The target is a Gcp-like domain-containing protein from Planctomycetota, possibly a single domain of it. The site spans strands, loops and helices, mixing hydrophobic and charged side chains.

Target sequence: MKVLGIETSGNIGGISLCENQQCIITKTFSGIVQHERELVPAIKDALEEAHWQINDIEVIAVNVGPGSYTGLRIGVTCAKTLGYALNRPVVDVPIFDIIAENYHSDGTLSLCPIIDARRKHVYACVYLFEGNRKKRLTEFLVIEPEKLLALLPRPVTIFGDGIPLYKEIFSQEDIIIEAEYYAIPKPEHVALLGEKLYVSGYQCALEKLLPLYLQR

Starting nanobody: EVQLLESGGGEVQPGGSLRLSCAASGFTLSDYSMSWYRQAPGKQREWVSIILADGGTHYAESVKGRFTISRDNAKNTLYLQMSSLRAEDTAVYYCARLFGKDSSPRGPPEEPYWGQGTLVTVKP

Modelled complex:
């Protein structure tokens, strides 16, 4: 399927055009303020480079967070507008599934991306490795780091910008801390996961498409 | 109303065996990932074992080869068979309902549902 993936959750935004689980073109842009100006031109430029018409897009996948509401709103609004205008399905993809795809098993039992939520809390989601797949163990958590520690099936790999402030808490023998760049969401993964979700029978009603807001 | 009722705890000698049970009501147990956790006095609650909705099982390294998680769908009951018990296995054991296979990634966050716990004491 021809899929547009939209990523506007962090400082680096982007889009990807993917076909049949292969990404053809990716465009990136930086700065959350720039996402509003750069998103639509990036889609247009990518379509021209791929020799696609806008109506060739069969599925629109969008990162819905949690994360910066301002940045997420830009991508979600664009996805809604395209879904309505083109009469195409939209698939909402949560950020934790997206960044979990940046990391493959290294022999630990579980994987936990951790994002700073301020106020002595983190956003987190726990995954179990099962062969070459990851199974989500929890939904999205807004949780104190010490309480998260008690939930983790060990040994565990963790990464994200929610770790440095709490490094003393997470520095334990059976916890592997990986590079923070694994927490940078890739628009390619938004598109690829969106295709998989759609083929499995999932899609989002456009009137219900909103950024995920986790508050603690 | 969702309920999880643990039983089967008690005192045992080192090297002994116990089977813990967790009777579930208010939901179909096999639709969820179900887990055992334990908490020793003065320590944080720690993960012990999980059975996924699709039947896959995983164990903490400290219990691997000694504990077996299982379920009986007809009785809607989760089990933890414990053998070769050691003093460090002394804890309150909790049954937990985790992520269900029908849970929506867009729905409200689902929190684990905890049972009341059952005490296991391994004598010195």
């Amino acid at each position: 399927m021809k899929v547009l993936g939209i990523e506007t959750s962090g400082n680096i935004g982007g889009i990807s055009l993917c076909e049949n689980q292969q990404c053809i073109i990716t465009k990136t842009f930086s700065g959350i303020v720039q996402h509003e100006r750069e998103l639509v031109p990036a889609i247009k430029d990518a379509l021209e480079e791929a020799h696609w018409q806008i109506n060739d897009i069969e599925v629109i996948a969008v990162n819905v967070g949690p994360g910066s509401y301002t940045g997420l709103r830009i991508g979600v609004t664009c996805a809604k507008t395209l879904g309505y205008a083109l009469n195409r399905p939209v698939v909402d993809v949560p950020i934790f599934d997206i960044i979990a795809e940046n990391y493959h098993s290294d022999g630990t039992l579980s994987l936990c991306p951790i994002i700073d939520a301020r106020r002595k809390h983190v956003y987190a989601c726990v995954y179990l490795f099962e062969g070459n797949r990851k199974k989500r163990l929890t939904e999205f958590l807004v949780i104190e780091p010490e309480k998260l520690l008690a939930l983790l099936p060990r040994p565990v790999t963790i990464f994200g910008d929610g770790i440095p402030l709490y490094k003393e808490i997470f520095s334990q023998e059976d916890i592997i801390i990986e590079a923070e760049y694994y927490a940078i969401p890739k628009p390619e993964h938004v598109a690829l996961l969106g295709e998989k979700l759609y083929v499995s029978g999932y899609q989002c009603a456009l009137e219900k498409l909103l950024p995920l807001y986790l508050q603690r | 109303e969702v309920q999880l009722l643990e039983s089967g705890g008690g005192e045992v000698q080192p090297g002994g065996s116990l089977r813990l049970s967790c009777a579930a009501s208010g939901f179909t147990l096999s639709d969820y990932s179900m887990s055992w956790y334990r908490q020793a006095p003065g320590k944080q609650r720690e993960w012990v074992s999980i059975i996924l909705a699709d039947g896959g099982t995983h164990y903490a390294e400290s219990v691997k080869g000694r504990f077996t998680i299982s379920r009986d769908n007809a009785k809607n009951t989760l089990y933890l068979q414990m053998s070769s018990l050691r003093a460090e296995d002394t804890a309150v054991y909790y049954c937990a309902r985790l992520f269900g296979k029908d849970s929506s990634p867009r729905g409200p966050p689902e929190e684990p549902y905890w049972g009341q716990g059952t005490l296991v004491t391994v004598k010195p």

All structures and effects described here are computed, not measured. Numbering runs sequentially along each chain rather than by an antibody scheme, and every mutation is in the binder.

Q: How does the starting design respond to Asp54Ser/Tyr59Met, in CDR2 and the framework?

A: Predicted binding is about the same. Ser54 gives up a salt bridge to target Lys135, and Met59 loses a marginal contact with target Leu109. Binder Arg106 gains hydrogen bonds to target Asp92 and Tyr202, perhaps compensating. The start remains the working design.

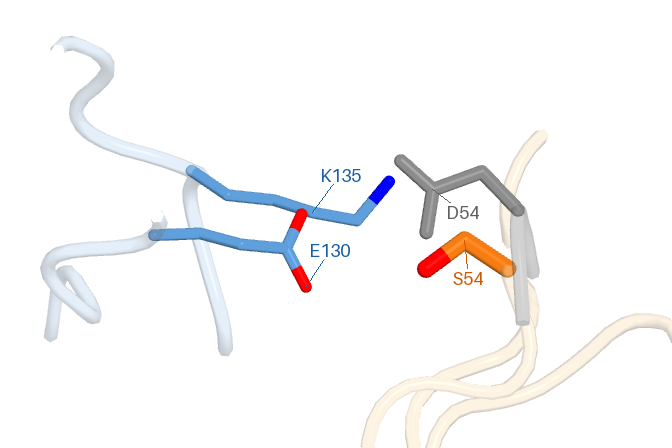
Asp54Ser near target Glu130 and Lys135, with the old side chain gray, the new one orange and target residues blue. Each close-up shows one of several predicted models, with close polar atoms joined by dashes; the discussion ignores those that don't recur across predictions.

Q: What does Leu98Val/Arg106His do in CDR3?

A: The calculation disfavors it. Leu98 lies against target Leu137, while Arg106 forms a salt bridge with target Asp92. Shorter replacements may not reach these partners, but the mutant cannot be placed reliably.

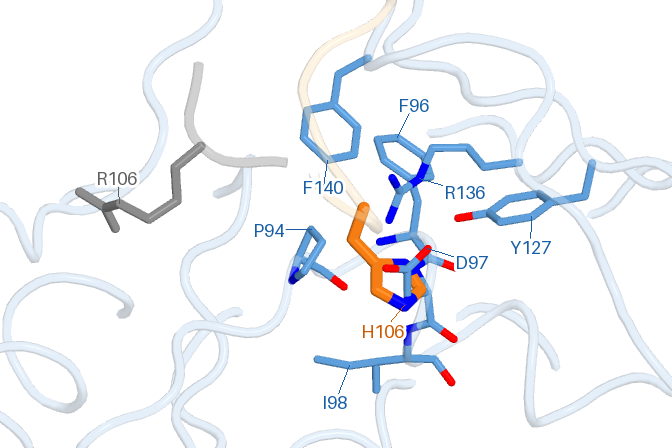
Arg106His, overlaid on the earlier pose, near target Pro94, Arg136 and Phe140.

Q: What if Asp54Ser is paired differently, as Asp54Ser/Leu98Glu?

A: This mutant is predicted to bind worse. Its pose is uncertain, but since Ser54 is tolerated in the earlier pairing, suspicion falls on putting a charged glutamate beside the target's hydrophobic Leu137.

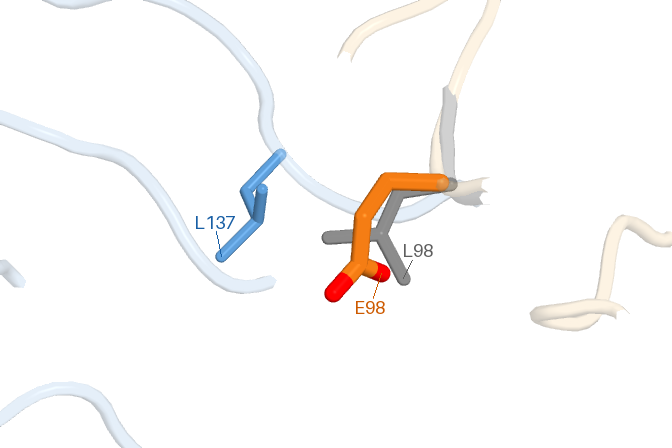
Leu98Glu, overlaid on the earlier pose, beside target Leu137.

Q: How does Pro109Glu, further along CDR3, fare alone?

A: The model finds it about as likely to bind. The proline only grazes target Phe140 and Leu214, so there may be little to lose. The glutamate's placement is unclear, and it is not kept.

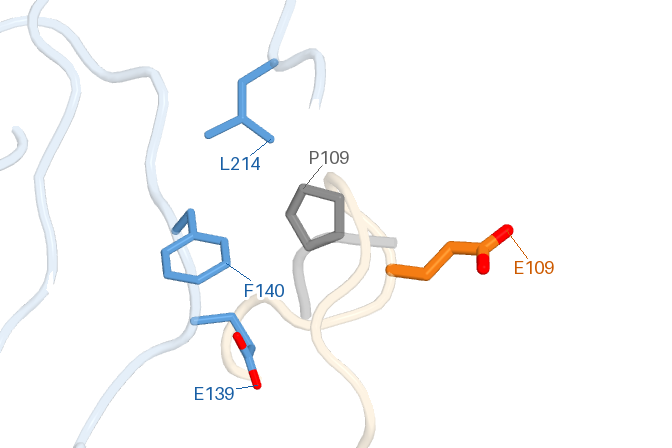
Pro109Glu, overlaid on the earlier pose, near target Glu139, Phe140 and Leu214.

Q: And His58Ile/Pro109Lys, spanning CDR2 and CDR3?

A: Binding becomes less likely, by the model. His58 rests against target Leu128, a fit that a branched isoleucine might disturb. Without a dependable pose, neither mutation can be singled out.

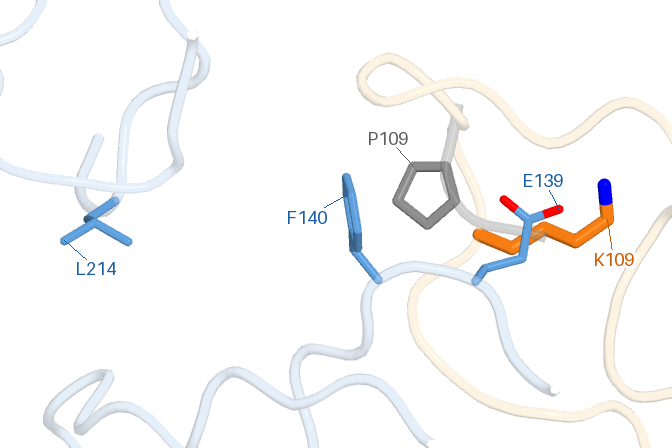
Pro109Lys near target Glu139, Phe140 and Leu214.

Q: What follows from Ile50Gln/Arg106Asp, in the same two loops?

A: Worse binding is predicted. A polar amide replaces the isoleucine touching target Leu137, and an acid replaces the arginine paired with target Asp92. Either mismatch could matter, although the new contacts are uncertain.

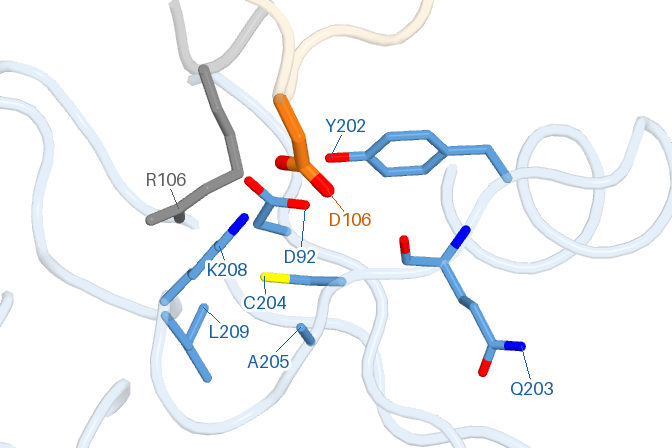
Arg106Asp, overlaid on the earlier pose, near target Asp92, Tyr202, Lys208 and Leu209.

Q: What happens when Leu98Phe/Pro105Phe puts two aromatic rings into CDR3?

A: The calculation strongly favors it, and it becomes the working design. Phe98 keeps the contact with target Leu137 and adds Thr138. Where Pro105 meets only target Pro94, Phe105 also reaches Phe140 and Leu212, plausibly covering that hydrophobic patch more fully. Binder Leu52 also settles against target Leu128. The two mutations share the result.

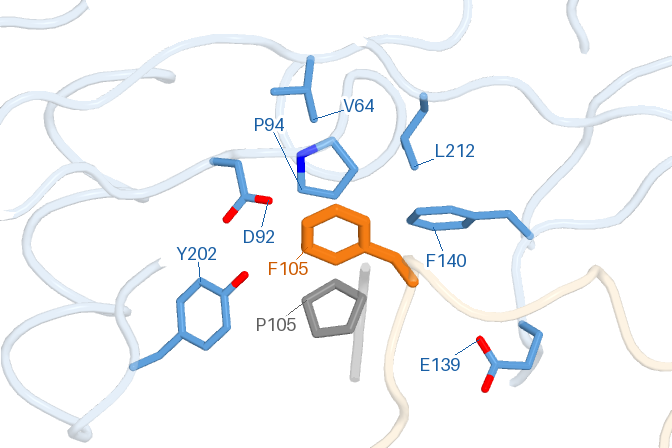
Pro105Phe among target Val64, Asp92, Pro94, Phe140 and Leu212.

Q: What is the effect of Ser33Asn, in CDR1?

A: It is predicted to bind better and is carried forward. Serine scarcely reaches target Leu137, whereas asparagine lies against it and hydrogen-bonds to the backbone of target Arg136 and Leu137. The longer amide apparently spans a gap that serine cannot.

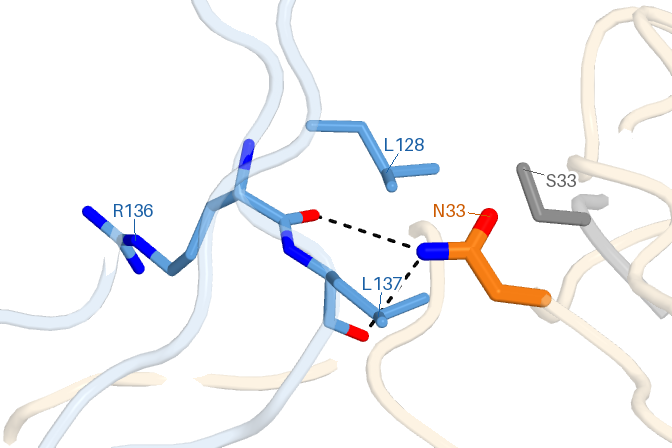
Ser33Asn near target Leu128, Arg136 and Leu137.

Q: How does Phe99Leu/Glu110Arg, in CDR3, compare?

A: This mutant is more likely to bind, by the model, and both mutations join the working design. Leu99 preserves phenylalanine's contacts along target Arg136 to Glu139, including a backbone hydrogen bond to Leu137, and adds packing against that leucine. Glu110 sits near the like-charged target Glu139; Arg110 instead rests against it and pairs its backbone with target Phe140. Relief of repulsion may contribute, though neither mutation is tested alone.

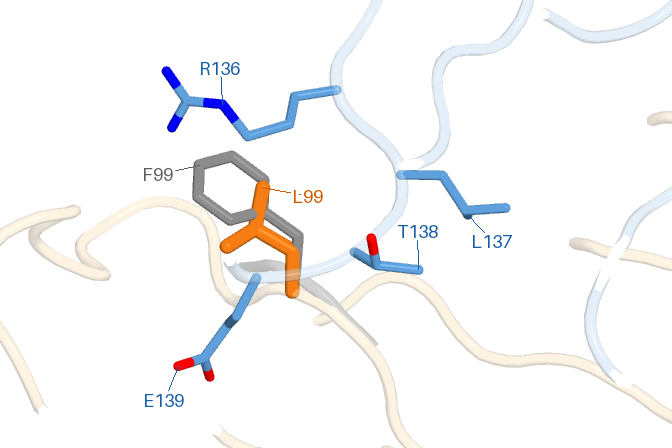
Phe99Leu along target Arg136, Leu137, Thr138 and Glu139.

Q: What comes of exchanging two CDR3 arginines, Arg106Ser/Arg110His?

A: The pair is disfavored by the calculation. Ser106 loses the salt bridge to target Asp92 and a hydrogen bond to the backbone of target Leu210. His110 loses the backbone pairing with target Phe140, and binder Phe105 parts from target Val64 and Asp92, suggesting a generally looser loop.

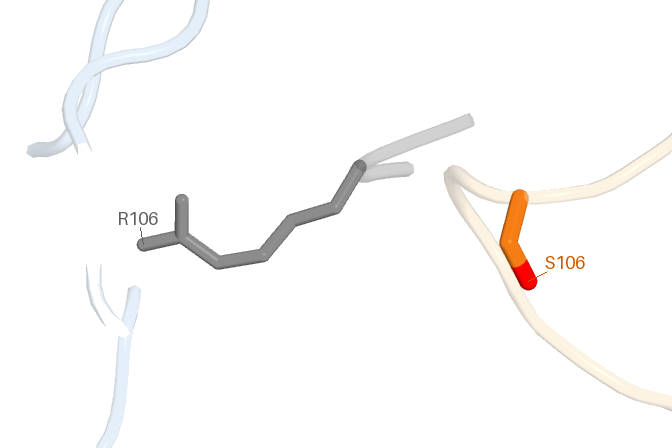
Arg106Ser, with the earlier binder overlaid on the new pose and no target residue near enough to draw.

Q: Where does Phe98Leu/Arg110Ser leave the design?

A: Predicted binding hardly changes, and the working design stays. Leu98 only brushes the target, and Ser110 stops packing against target Glu139 but retains the backbone bond to Phe140. This hints that the ring at 98 and the positive charge at 110 are dispensable.

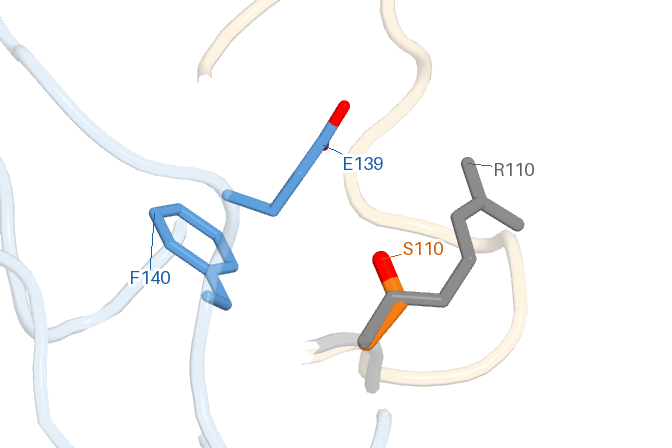
Arg110Ser beside target Glu139 and Phe140.

Q: What about the related CDR3 pair Leu99Met/Arg110Ser?

A: The calculation has no clear preference, so neither mutation is kept. Methionine, also hydrophobic, covers the same target stretch as leucine, though without the backbone bond to Leu137. Ser110 again holds its backbone bond to target Phe140.

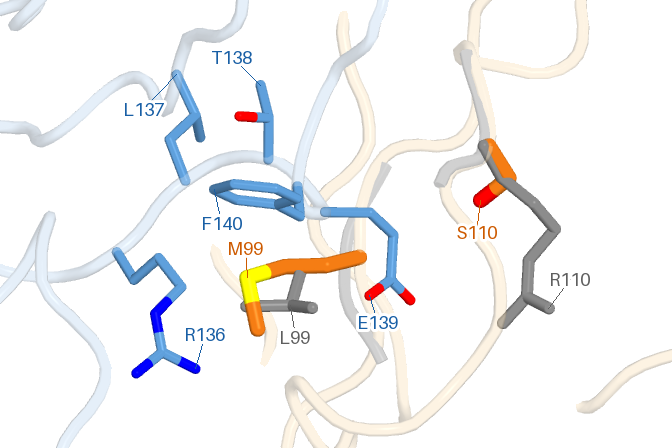
Leu99Met/Arg110Ser along target Arg136 to Phe140.

Q: And Leu99Gln/Arg110Tyr, at the same positions?

A: It is expected to bind worse. Gln99 keeps the backbone bond to target Leu137 but no longer packs against it. Tyr110 touches target Glu139 yet lacks the backbone bond to Phe140. His110 loses that bond too, while Ser110 keeps it, which suggests that it matters.

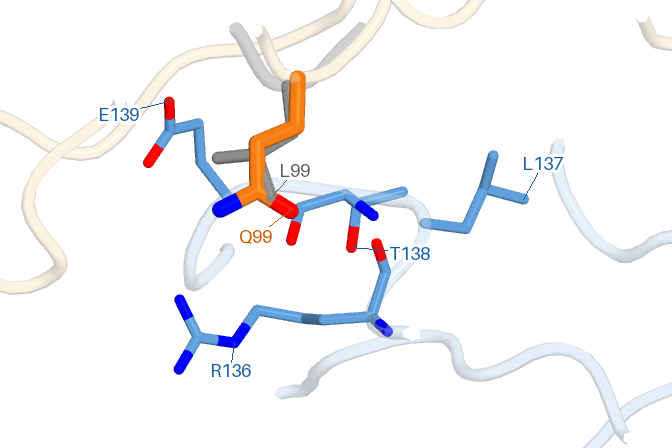
Leu99Gln along target Arg136 to Glu139.

Q: How does Asn33Ile/Glu111Asp, in CDR1 and CDR3, perform?

A: By the model, binding is about equally likely, and the working design stands. Ile33 still contacts target Leu137 but cannot hydrogen-bond through its side chain. The shorter Asp111 loses target Ile143, and binder His58 loses target Glu130. The contacts do not explain why these losses cost so little.

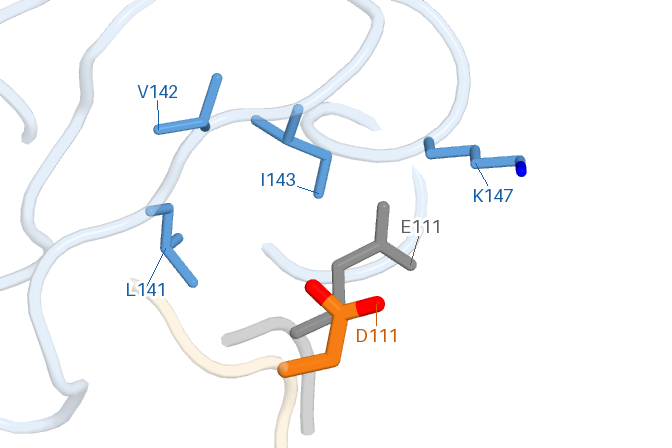
Glu111Asp near target Leu141, Val142, Ile143 and Lys147.

Q: What if Asn33Asp/Leu99Asp brings acids into CDR1 and CDR3?

A: Binding is predicted to stay roughly level, and the mutant is not adopted. Asp99 sheds most of leucine's contacts, but binder Gly100 takes over the backbone bond to target Leu137, and binder Ser103 hydrogen-bonds to target Arg136. Asp33 replaces binder Asp54 as the salt-bridge partner of target Lys135. These exchanges may offset the losses.

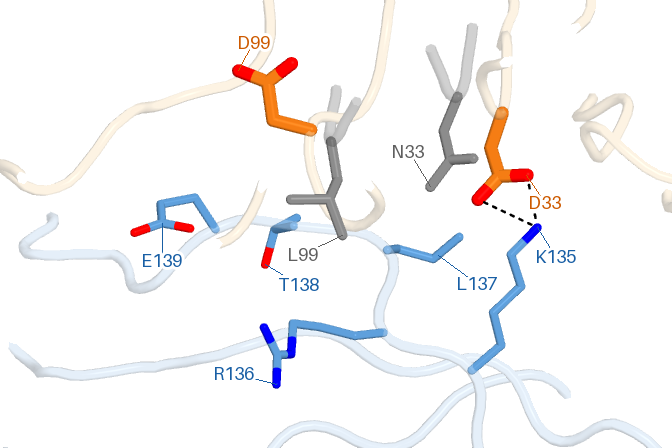
Asn33Asp/Leu99Asp along target Lys135 to Glu139.

The best design overall carries Ser33Asn/Leu98Phe/Phe99Leu/Pro105Phe/Glu110Arg. It is predicted to bind far better than the start, with a confidently modelled interface.

Its sequence: EVQLLESGGGEVQPGGSLRLSCAASGFTLSDYNMSWYRQAPGKQREWVSIILADGGTHYAESVKGRFTISRDNAKNTLYLQMSSLRAEDTAVYYCARFLGKDSSFRGPPREPYWGQGTLVTVKP

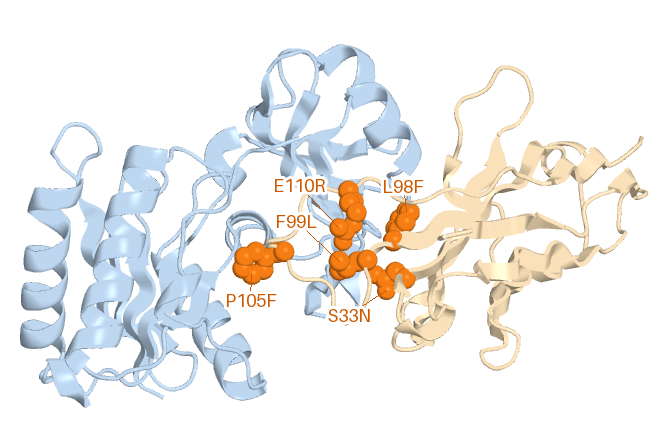
The whole final complex, with the target pale blue, the binder pale orange and side chains that differ from the start as orange spheres.

The predictions favor a binder that follows target Arg136 to Phe140 with both packing and backbone hydrogen bonds. Binder Asn33, Ile50, Phe98 and Leu99 gather around target Leu137, while arginine or serine at 110 supports backbone pairing with target Phe140. In the pairings tried, 98 also accepts leucine, 99 methionine or aspartate, and 33 isoleucine or aspartate.

The favored designs also place an aromatic ring at 105 over target Pro94, Phe140 and Leu212, and an arginine at 106 against target Asp92. Framework Tyr37, Trp47 and Trp114, never varied, cover target Leu109, Leu151 and Pro153. On the evidence of paired mutations, the predictions argue against replacing Arg106, and against glutamine at 50 or 99, isoleucine at 58, valine or glutamate at 98, and glutamate, histidine or tyrosine at 110.